Mutating a nanobody against a DUF3343 domain-containing protein from Eubacteriales

Target sequence: MEKFMFIAFRSREHTVKFFEEMRSRGIVGTVINTPREAEAGCGLSVRFSPRQKNAVLSILERHGFSSFIGVFEATATDGKRFVRPA

Starting nanobody, numbered sequentially along the chain: EVKLVESGGGLVQPGGSLRLSCAASGSLIQFRRMGWYRQTPGKQRDLVADISIAGNTNYGDSVKGRFTISRDNTKNTVYLQMNSLKPEDTAVYYCYGKTGGGQKYWGQGTQVTVSS

Every structure and outcome here is a computed prediction, and none comes from a binding experiment.

1. The first variant changes the nanobody's arginine 32, in CDR1, to valine. The arginine only grazes the target's Leu60, Glu61 and Gly64. In silico, the variant outperforms the starting nanobody and becomes the working design. Val32 packs against the target's Phe68, and a compact nonpolar side chain probably suits that ring better than a long, charged one. Elsewhere, the nanobody's Asn56 gains a hydrogen bond to target Glu61, its Leu28 shifts from Ala38 and Phe72 to Glu39, and its Ile53 loses its packing on Leu60.

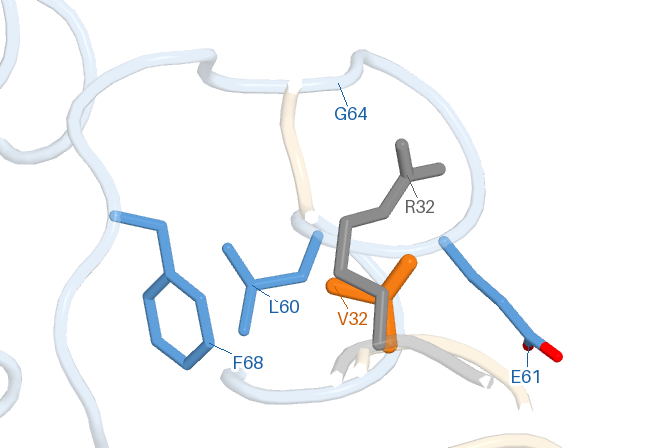
Arginine 32 (gray) to valine (orange), with the target's Leu60, Glu61, Gly64 and Phe68 in blue. In every panel, a dashed line is a polar contact in that particular model; the description keeps to bonds found in a majority of the models.

2. In CDR3, glycine 101, which lightly touches the target's Phe65 and Ser66, goes to tyrosine. This variant underperforms the working design by a wide margin and is dropped. No reliable binding pose emerges, so there are no new contacts to read. The large ring may simply not fit here.

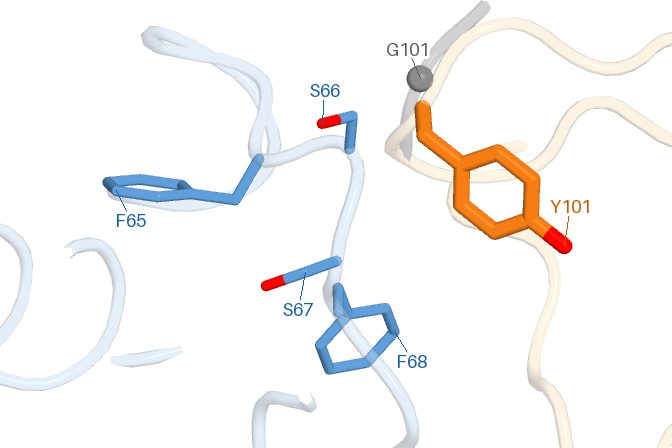
Glycine 101 to tyrosine, overlaid on the earlier pose near target Phe65, Ser66 and Phe68.

3. Two mutations come together: valine 32 to methionine and threonine 99 to aspartate. Val32 rests on the target's Phe68, while Thr99, in CDR3, has no consistent contact. The pair underperforms badly in silico and is discarded. The complex cannot be modelled with confidence, and either the longer side chain at 32 or the new charge at 99 could be responsible.

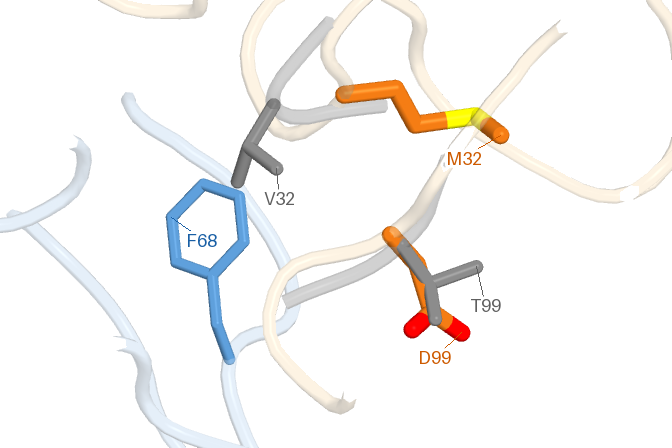
Valine 32 to methionine and threonine 99 to aspartate, overlaid on the earlier pose with target Phe68.

4. Glycine 100 becomes isoleucine and glycine 101 becomes threonine. Gly100 forms a backbone-to-backbone hydrogen bond with the target's Phe65, and Gly101 brushes Phe65 and Ser66. The variant underperforms severely, leaving the working design unchanged. Its placement on the target is uncertain. Both new side chains branch right beside the backbone, which may deny the loop a shape that glycines allow.

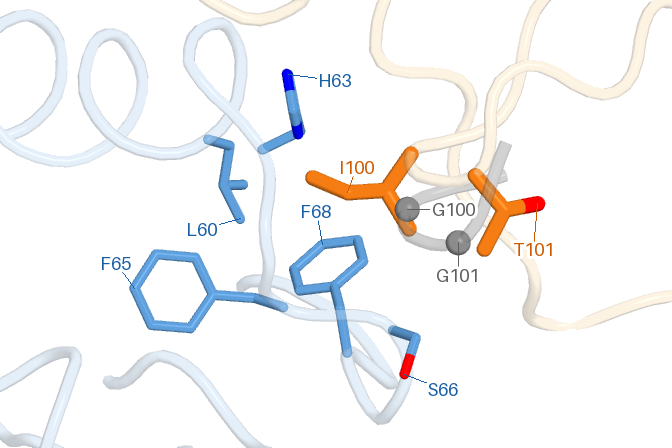
Glycine 100 to isoleucine and glycine 101 to threonine, near target Phe65, Ser66 and Phe68.

5. This variant takes leucine 28 to arginine in CDR1 and serine 52 to lysine in CDR2. Leu28 packs against the target's Glu39, and Ser52 both touches and hydrogen-bonds to Glu61. It performs about level with the working design and is not adopted. Although both positive charges lie near target glutamates, neither forms a salt bridge: Arg28 only skims the surface and Lys52 just packs on Glu61. The nanobody's Ala54 gains a backbone hydrogen bond to Glu61 while its Arg33 loses a salt bridge there, so gains and losses may cancel.

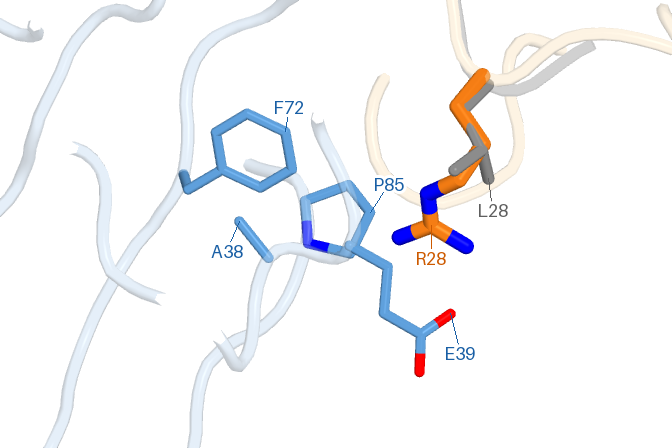
Leucine 28 to arginine, with target Ala38, Glu39, Phe72 and Pro85.

6. Isoleucine 29, a CDR1 residue in faint contact with the target's Phe68 and Ile69, is shortened to valine. The variant outperforms the working design in silico and replaces it. Val29 touches the same residues just as lightly, along with Arg10, so the contacts do not explain the gain.

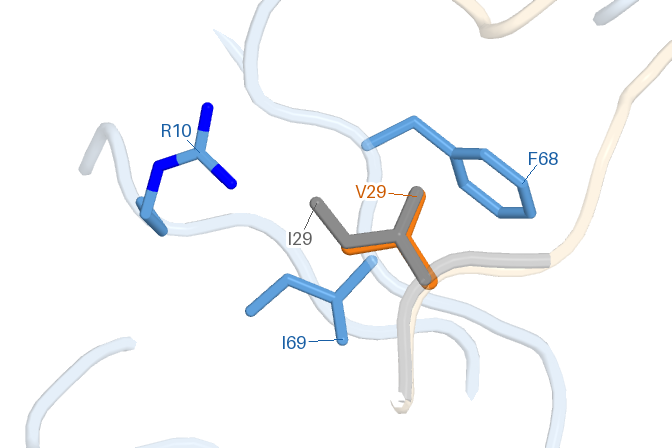
Isoleucine 29 to valine, with target Arg10, Phe68 and Ile69.

7. Leucine 28 goes to valine and isoleucine 53 to lysine. Leu28 now only grazes the target's Glu39 and Ile69, while Ile53, in CDR2, packs on Leu57 and Phe68. Together the mutations outperform the working design, and both are carried forward. Val28 lies loosely across the target's Ala38, Glu39, Ala40, Ile69 and Phe72. Lys53 keeps the isoleucine's contacts and also reaches Val71, a reminder that lysine's hydrocarbon stem can pack like a nonpolar residue. The nanobody's Val32 adds packing on Leu60, while Gln30 and Ser52 lose theirs on Phe68 and Glu61, respectively. The longer reach at 53 may help, but the credit belongs to the pair.

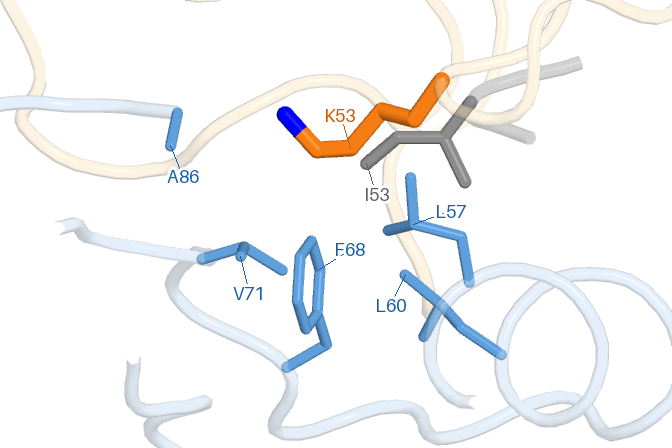
Isoleucine 53 to lysine, with target Leu57, Phe68, Val71 and Ala86.

8. Next come serine 52 to valine and glycine 100 to isoleucine. Ser52 hydrogen-bonds to the target's Glu61, and Gly100 skims Gly64, Phe65, Ser66 and Phe68. The result underperforms heavily in silico and is set aside. No dependable pose is found. Valine lacks the hydroxyl for the Glu61 bond and isoleucine may crowd the loop, but the two effects cannot be separated.

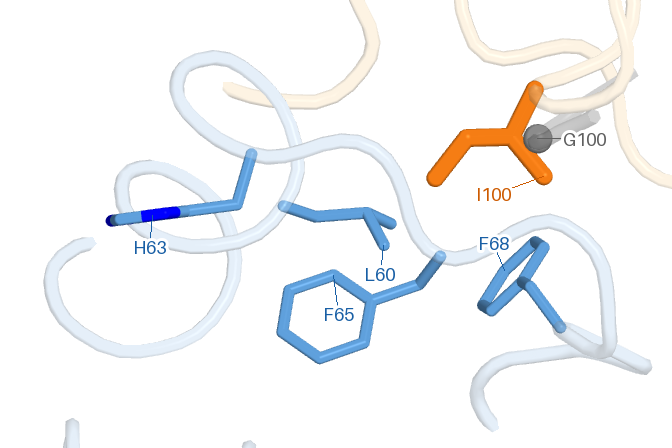
Glycine 100 to isoleucine, with target Leu60, His63, Phe65 and Phe68.

9. Serine 52, the hydrogen-bond partner of the target's Glu61, is mutated on its own to aspartate. This variant underperforms the working design and is not kept. Asp52 places a negative charge next to that glutamate, and the nanobody's Asn56 loses both its hydrogen bond and its packing there. Repulsion between the two carboxylates is the likely cause.

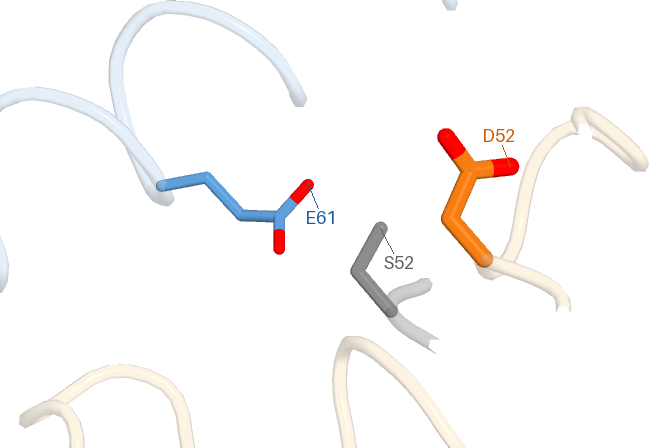
Serine 52 to aspartate, beside target Glu61.

10. Valine 28 returns to leucine and valine 29 to isoleucine. Both valines make only light contact, the first around the target's Glu39 and Phe72 and the second with Arg10, Phe68 and Ile69. In silico the double reversion underperforms by a long way, so the valines stay. The variant has no trustworthy pose. Because Leu28 and Ile29 were tolerated earlier alongside Ile53, their effect may depend on the rest of the nanobody.

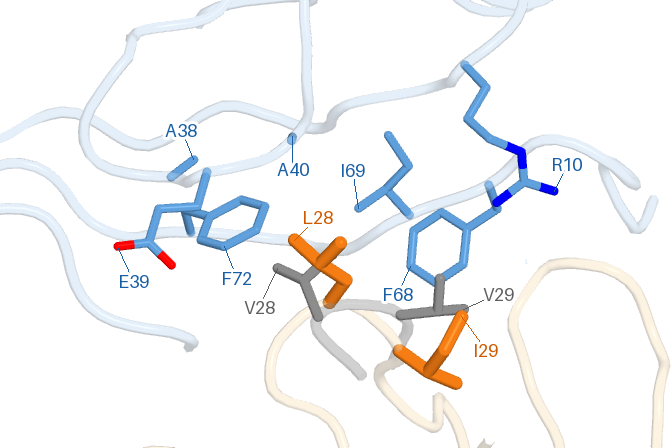
Valine 28 to leucine and valine 29 to isoleucine, with target Arg10, Glu39, Phe68, Ile69 and Phe72.

11. Another pair takes valine 29 to isoleucine and lysine 53 to isoleucine. Val29 brushes the target's Arg10, Phe68 and Ile69, and Lys53 packs on Leu57, Phe68 and Val71. The variant underperforms, and the working design stands. Ile29 keeps the same faint contacts, while Ile53 trades Val71 for Leu60. The nanobody's Gln30 and Ser52 regain their packing, but Asn56 loses its packing on Glu61. Losing the reach to Val71 may matter, though position 29 could also account for the drop.

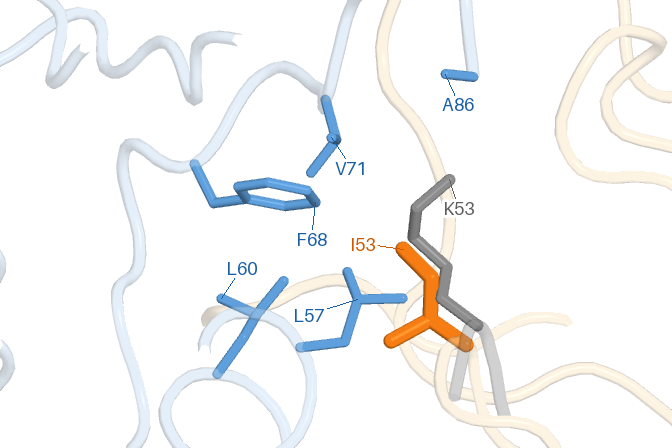
Lysine 53 to isoleucine, with target Leu57, Leu60, Phe68 and Val71.

12. Glutamine 30 becomes methionine and serine 52 becomes tyrosine. Gln30, in CDR1, lies along a target strand, pairing backbone to backbone with Ile69, packing on Gly70 and hydrogen-bonding to the backbone of Val71. Ser52 bonds to Glu61. This combination greatly underperforms in silico and is abandoned. It cannot be placed confidently on the target. Methionine cannot reproduce glutamine's side-chain hydrogen bond, and tyrosine is far bulkier than serine, so either could be at fault.

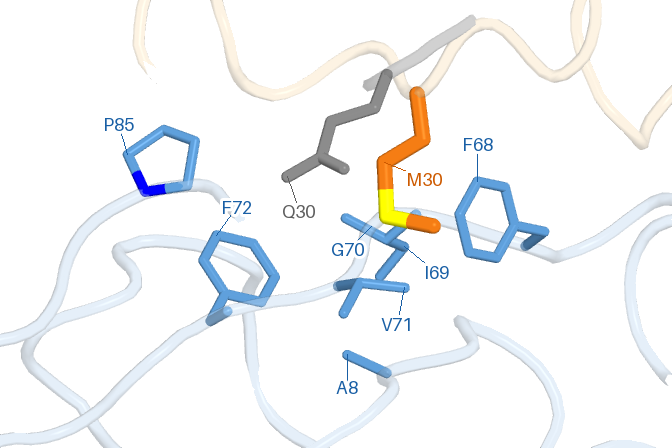
Glutamine 30 to methionine, overlaid on the earlier pose with target Ile69, Gly70 and Val71.

13. Glycine 100 and glycine 101, both in light contact with the target loop around Phe65 and Ser66, each go to alanine. The variant underperforms the working design, and the glycines remain. Ala100 packs on the target's Phe68, while Ala101 just grazes Ser66. The added packing apparently fails to offset some other cost, perhaps in loop conformation.

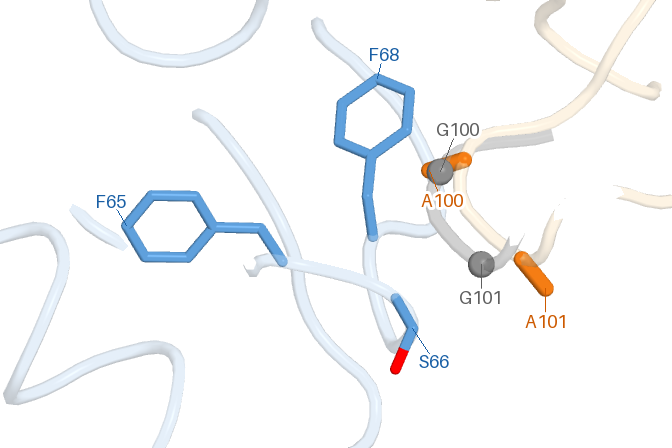
Glycine 100 and glycine 101 to alanine, with target Phe65, Ser66 and Phe68.

14. Valine 32, which packs on the target's Leu60 and Phe68, is changed to threonine. The two designs come out roughly even in silico, and valine is retained. Thr32 keeps the Phe68 contact but loses Leu60. Threonine has nearly valine's shape, suggesting that compact size matters more here than being fully nonpolar.

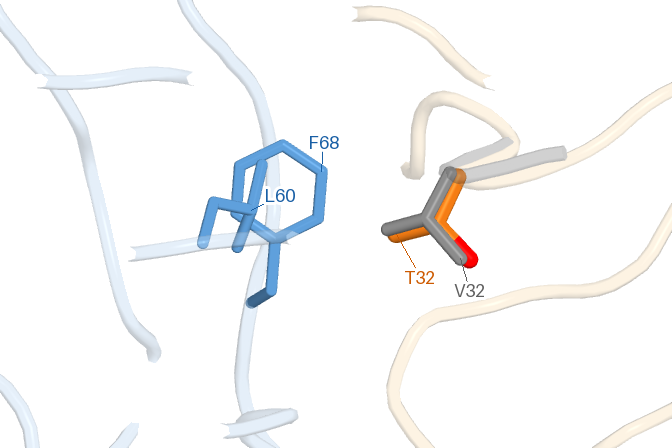
Valine 32 to threonine, with target Leu60 and Phe68.

15. Serine 52 goes to glycine and glycine 101 to arginine. Ser52 hydrogen-bonds to the target's Glu61, and Gly101 sits lightly against Phe65 and Ser66. The pair underperforms sharply and is not taken forward. Gly52 hardly reaches Glu61, Arg101 brings a positive charge close to the target's Arg10, and the nanobody's Gln30 loses its backbone bond with Ile69. Lost hydrogen bonds and charge repulsion may both contribute.

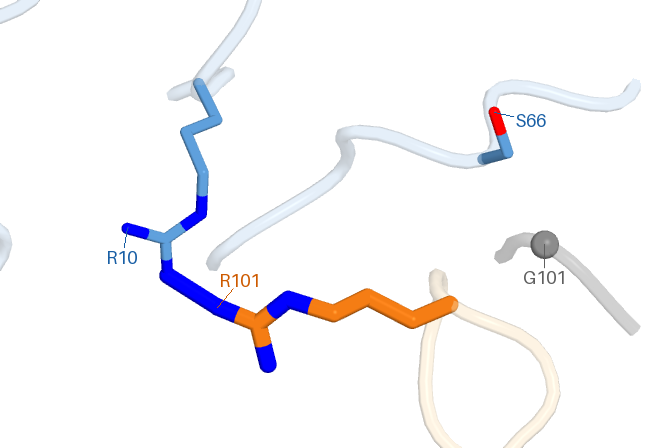
Glycine 101 to arginine, with target Arg10 and Ser66.

16. Glycine 101, with its slight contact to the target's Phe65 and Ser66, is mutated alone to glutamine. In silico this variant underperforms by a large margin, so glycine stays. Yet Gln101 packs on Ser66 and hydrogen-bonds to the backbone of Phe68. These favorable-looking contacts do not explain the loss, which might reflect strain in accommodating the side chain.

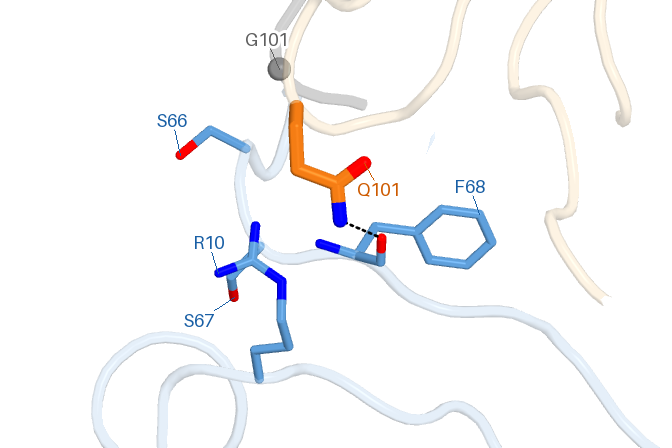
Glycine 101 to glutamine, with target Arg10, Ser66 and Phe68.

17. Threonine 99 becomes glutamine and glycine 101 becomes asparagine. Thr99 has no stable contact, and Gly101 brushes the target's Phe65 and Ser66. This variant outperforms the working design and takes its place. Gln99 makes no stable contact either, but Asn101 packs on Ser66 and forms a backbone-to-backbone hydrogen bond with it. The nanobody's Val32 loses its packing on Leu60. Asparagine adopts glycine-like backbone angles more readily than most residues, which could explain how it differs from the other replacements at 101. However, Gln99 may also help shape the loop.

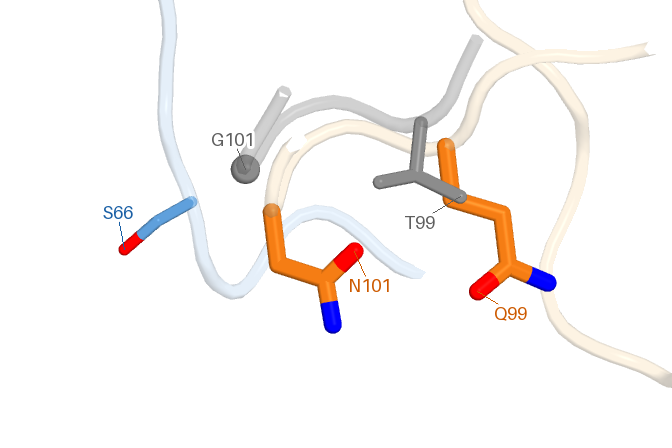
Threonine 99 to glutamine and glycine 101 to asparagine, with target Ser66.

18. Glycine 100, now grazing the target's Phe65 and Ser66, goes to aspartate. The variant underperforms steeply in silico and is dropped. Asp100 packs on Gly64, Phe65 and Phe68 and hydrogen-bonds to the Phe65 backbone, while the nanobody's Asn101 loses its backbone bond with Ser66. Pressing a charge against a largely nonpolar patch probably costs more than the contacts return.

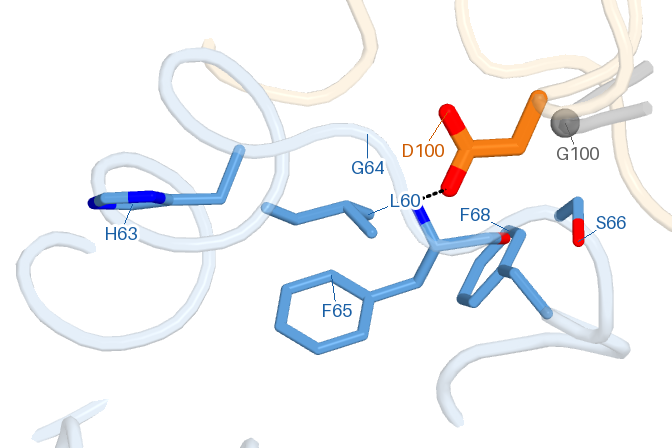
Glycine 100 to aspartate, with target Gly64, Phe65, Ser66 and Phe68.

19. The same glycine 100, lightly touching the target's Phe65 and Ser66, goes to serine. Performance is essentially unchanged, and the working design keeps its glycine. Ser100 hydrogen-bonds to the Phe65 backbone and packs on Phe68, and again Asn101 loses its backbone bond with Ser66. Since aspartate loses that bond too, its much poorer outcome more likely stems from charge or size.

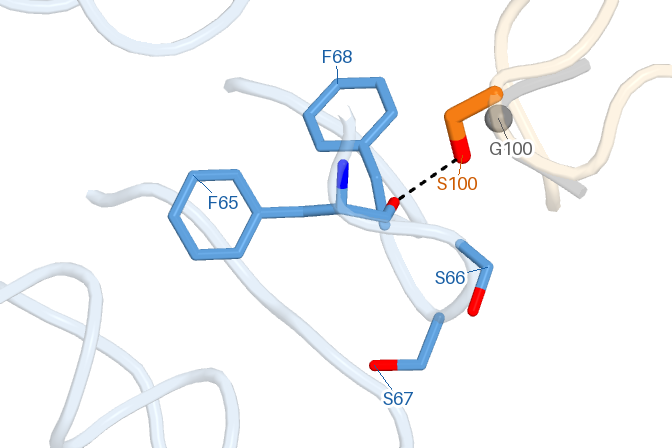
Glycine 100 to serine, with target Phe65, Ser66 and Phe68.

The best design overall is variant 17, which carries Val28, Val29, Val32, Lys53, Gln99 and Asn101. It far outperforms the starting nanobody in silico, and its interface is predicted with confidence.

Final sequence: EVKLVESGGGLVQPGGSLRLSCAASGSVVQFVRMGWYRQTPGKQRDLVADISKAGNTNYGDSVKGRFTISRDNTKNTVYLQMNSLKPEDTAVYYCYGKQGNGQKYWGQGTQVTVSS

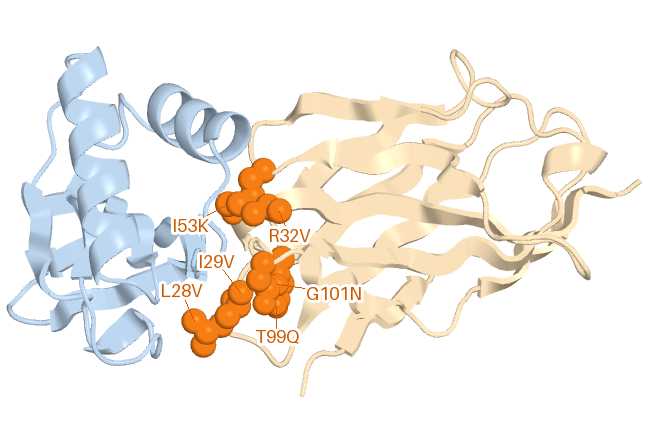
The final complex, with the target in pale blue, the nanobody in pale orange and the mutated side chains as orange spheres.

Against this target, the predictions favor a binder that combines backbone pairing, close packing and polar partners for one glutamate. The nanobody's Gln30 holds the target strand from Ile69 to Val71, and Asn101 pairs with the backbone of target Ser66. Target Glu61 takes a salt bridge from Arg33 and hydrogen bonds from Ser52 and Asn56, so positive or hydrogen-donating side chains suit that site.

For packing, the models favor compact valine or threonine at nanobody position 32, against target Phe68, and valines at 28 and 29, with Val28 resting on target Glu39, Ala40 and Phe72. A long side chain appears to suit position 53: in the final model, Lys53 lies across target Leu57, Phe68 and Val71 and hydrogen-bonds to the Ala86 backbone. The nanobody's Ala54 and framework Asn73 add packing on Leu57 and Ala86, respectively.

In CDR3, the predictions favor glycine or serine at 100 and asparagine at 101, the latter tested only with Gln99. They argue against a negative charge beside target Glu61 or at nanobody position 100, against long or bulky side chains at 100 and 101, and, less certainly, against a positive charge near target Arg10.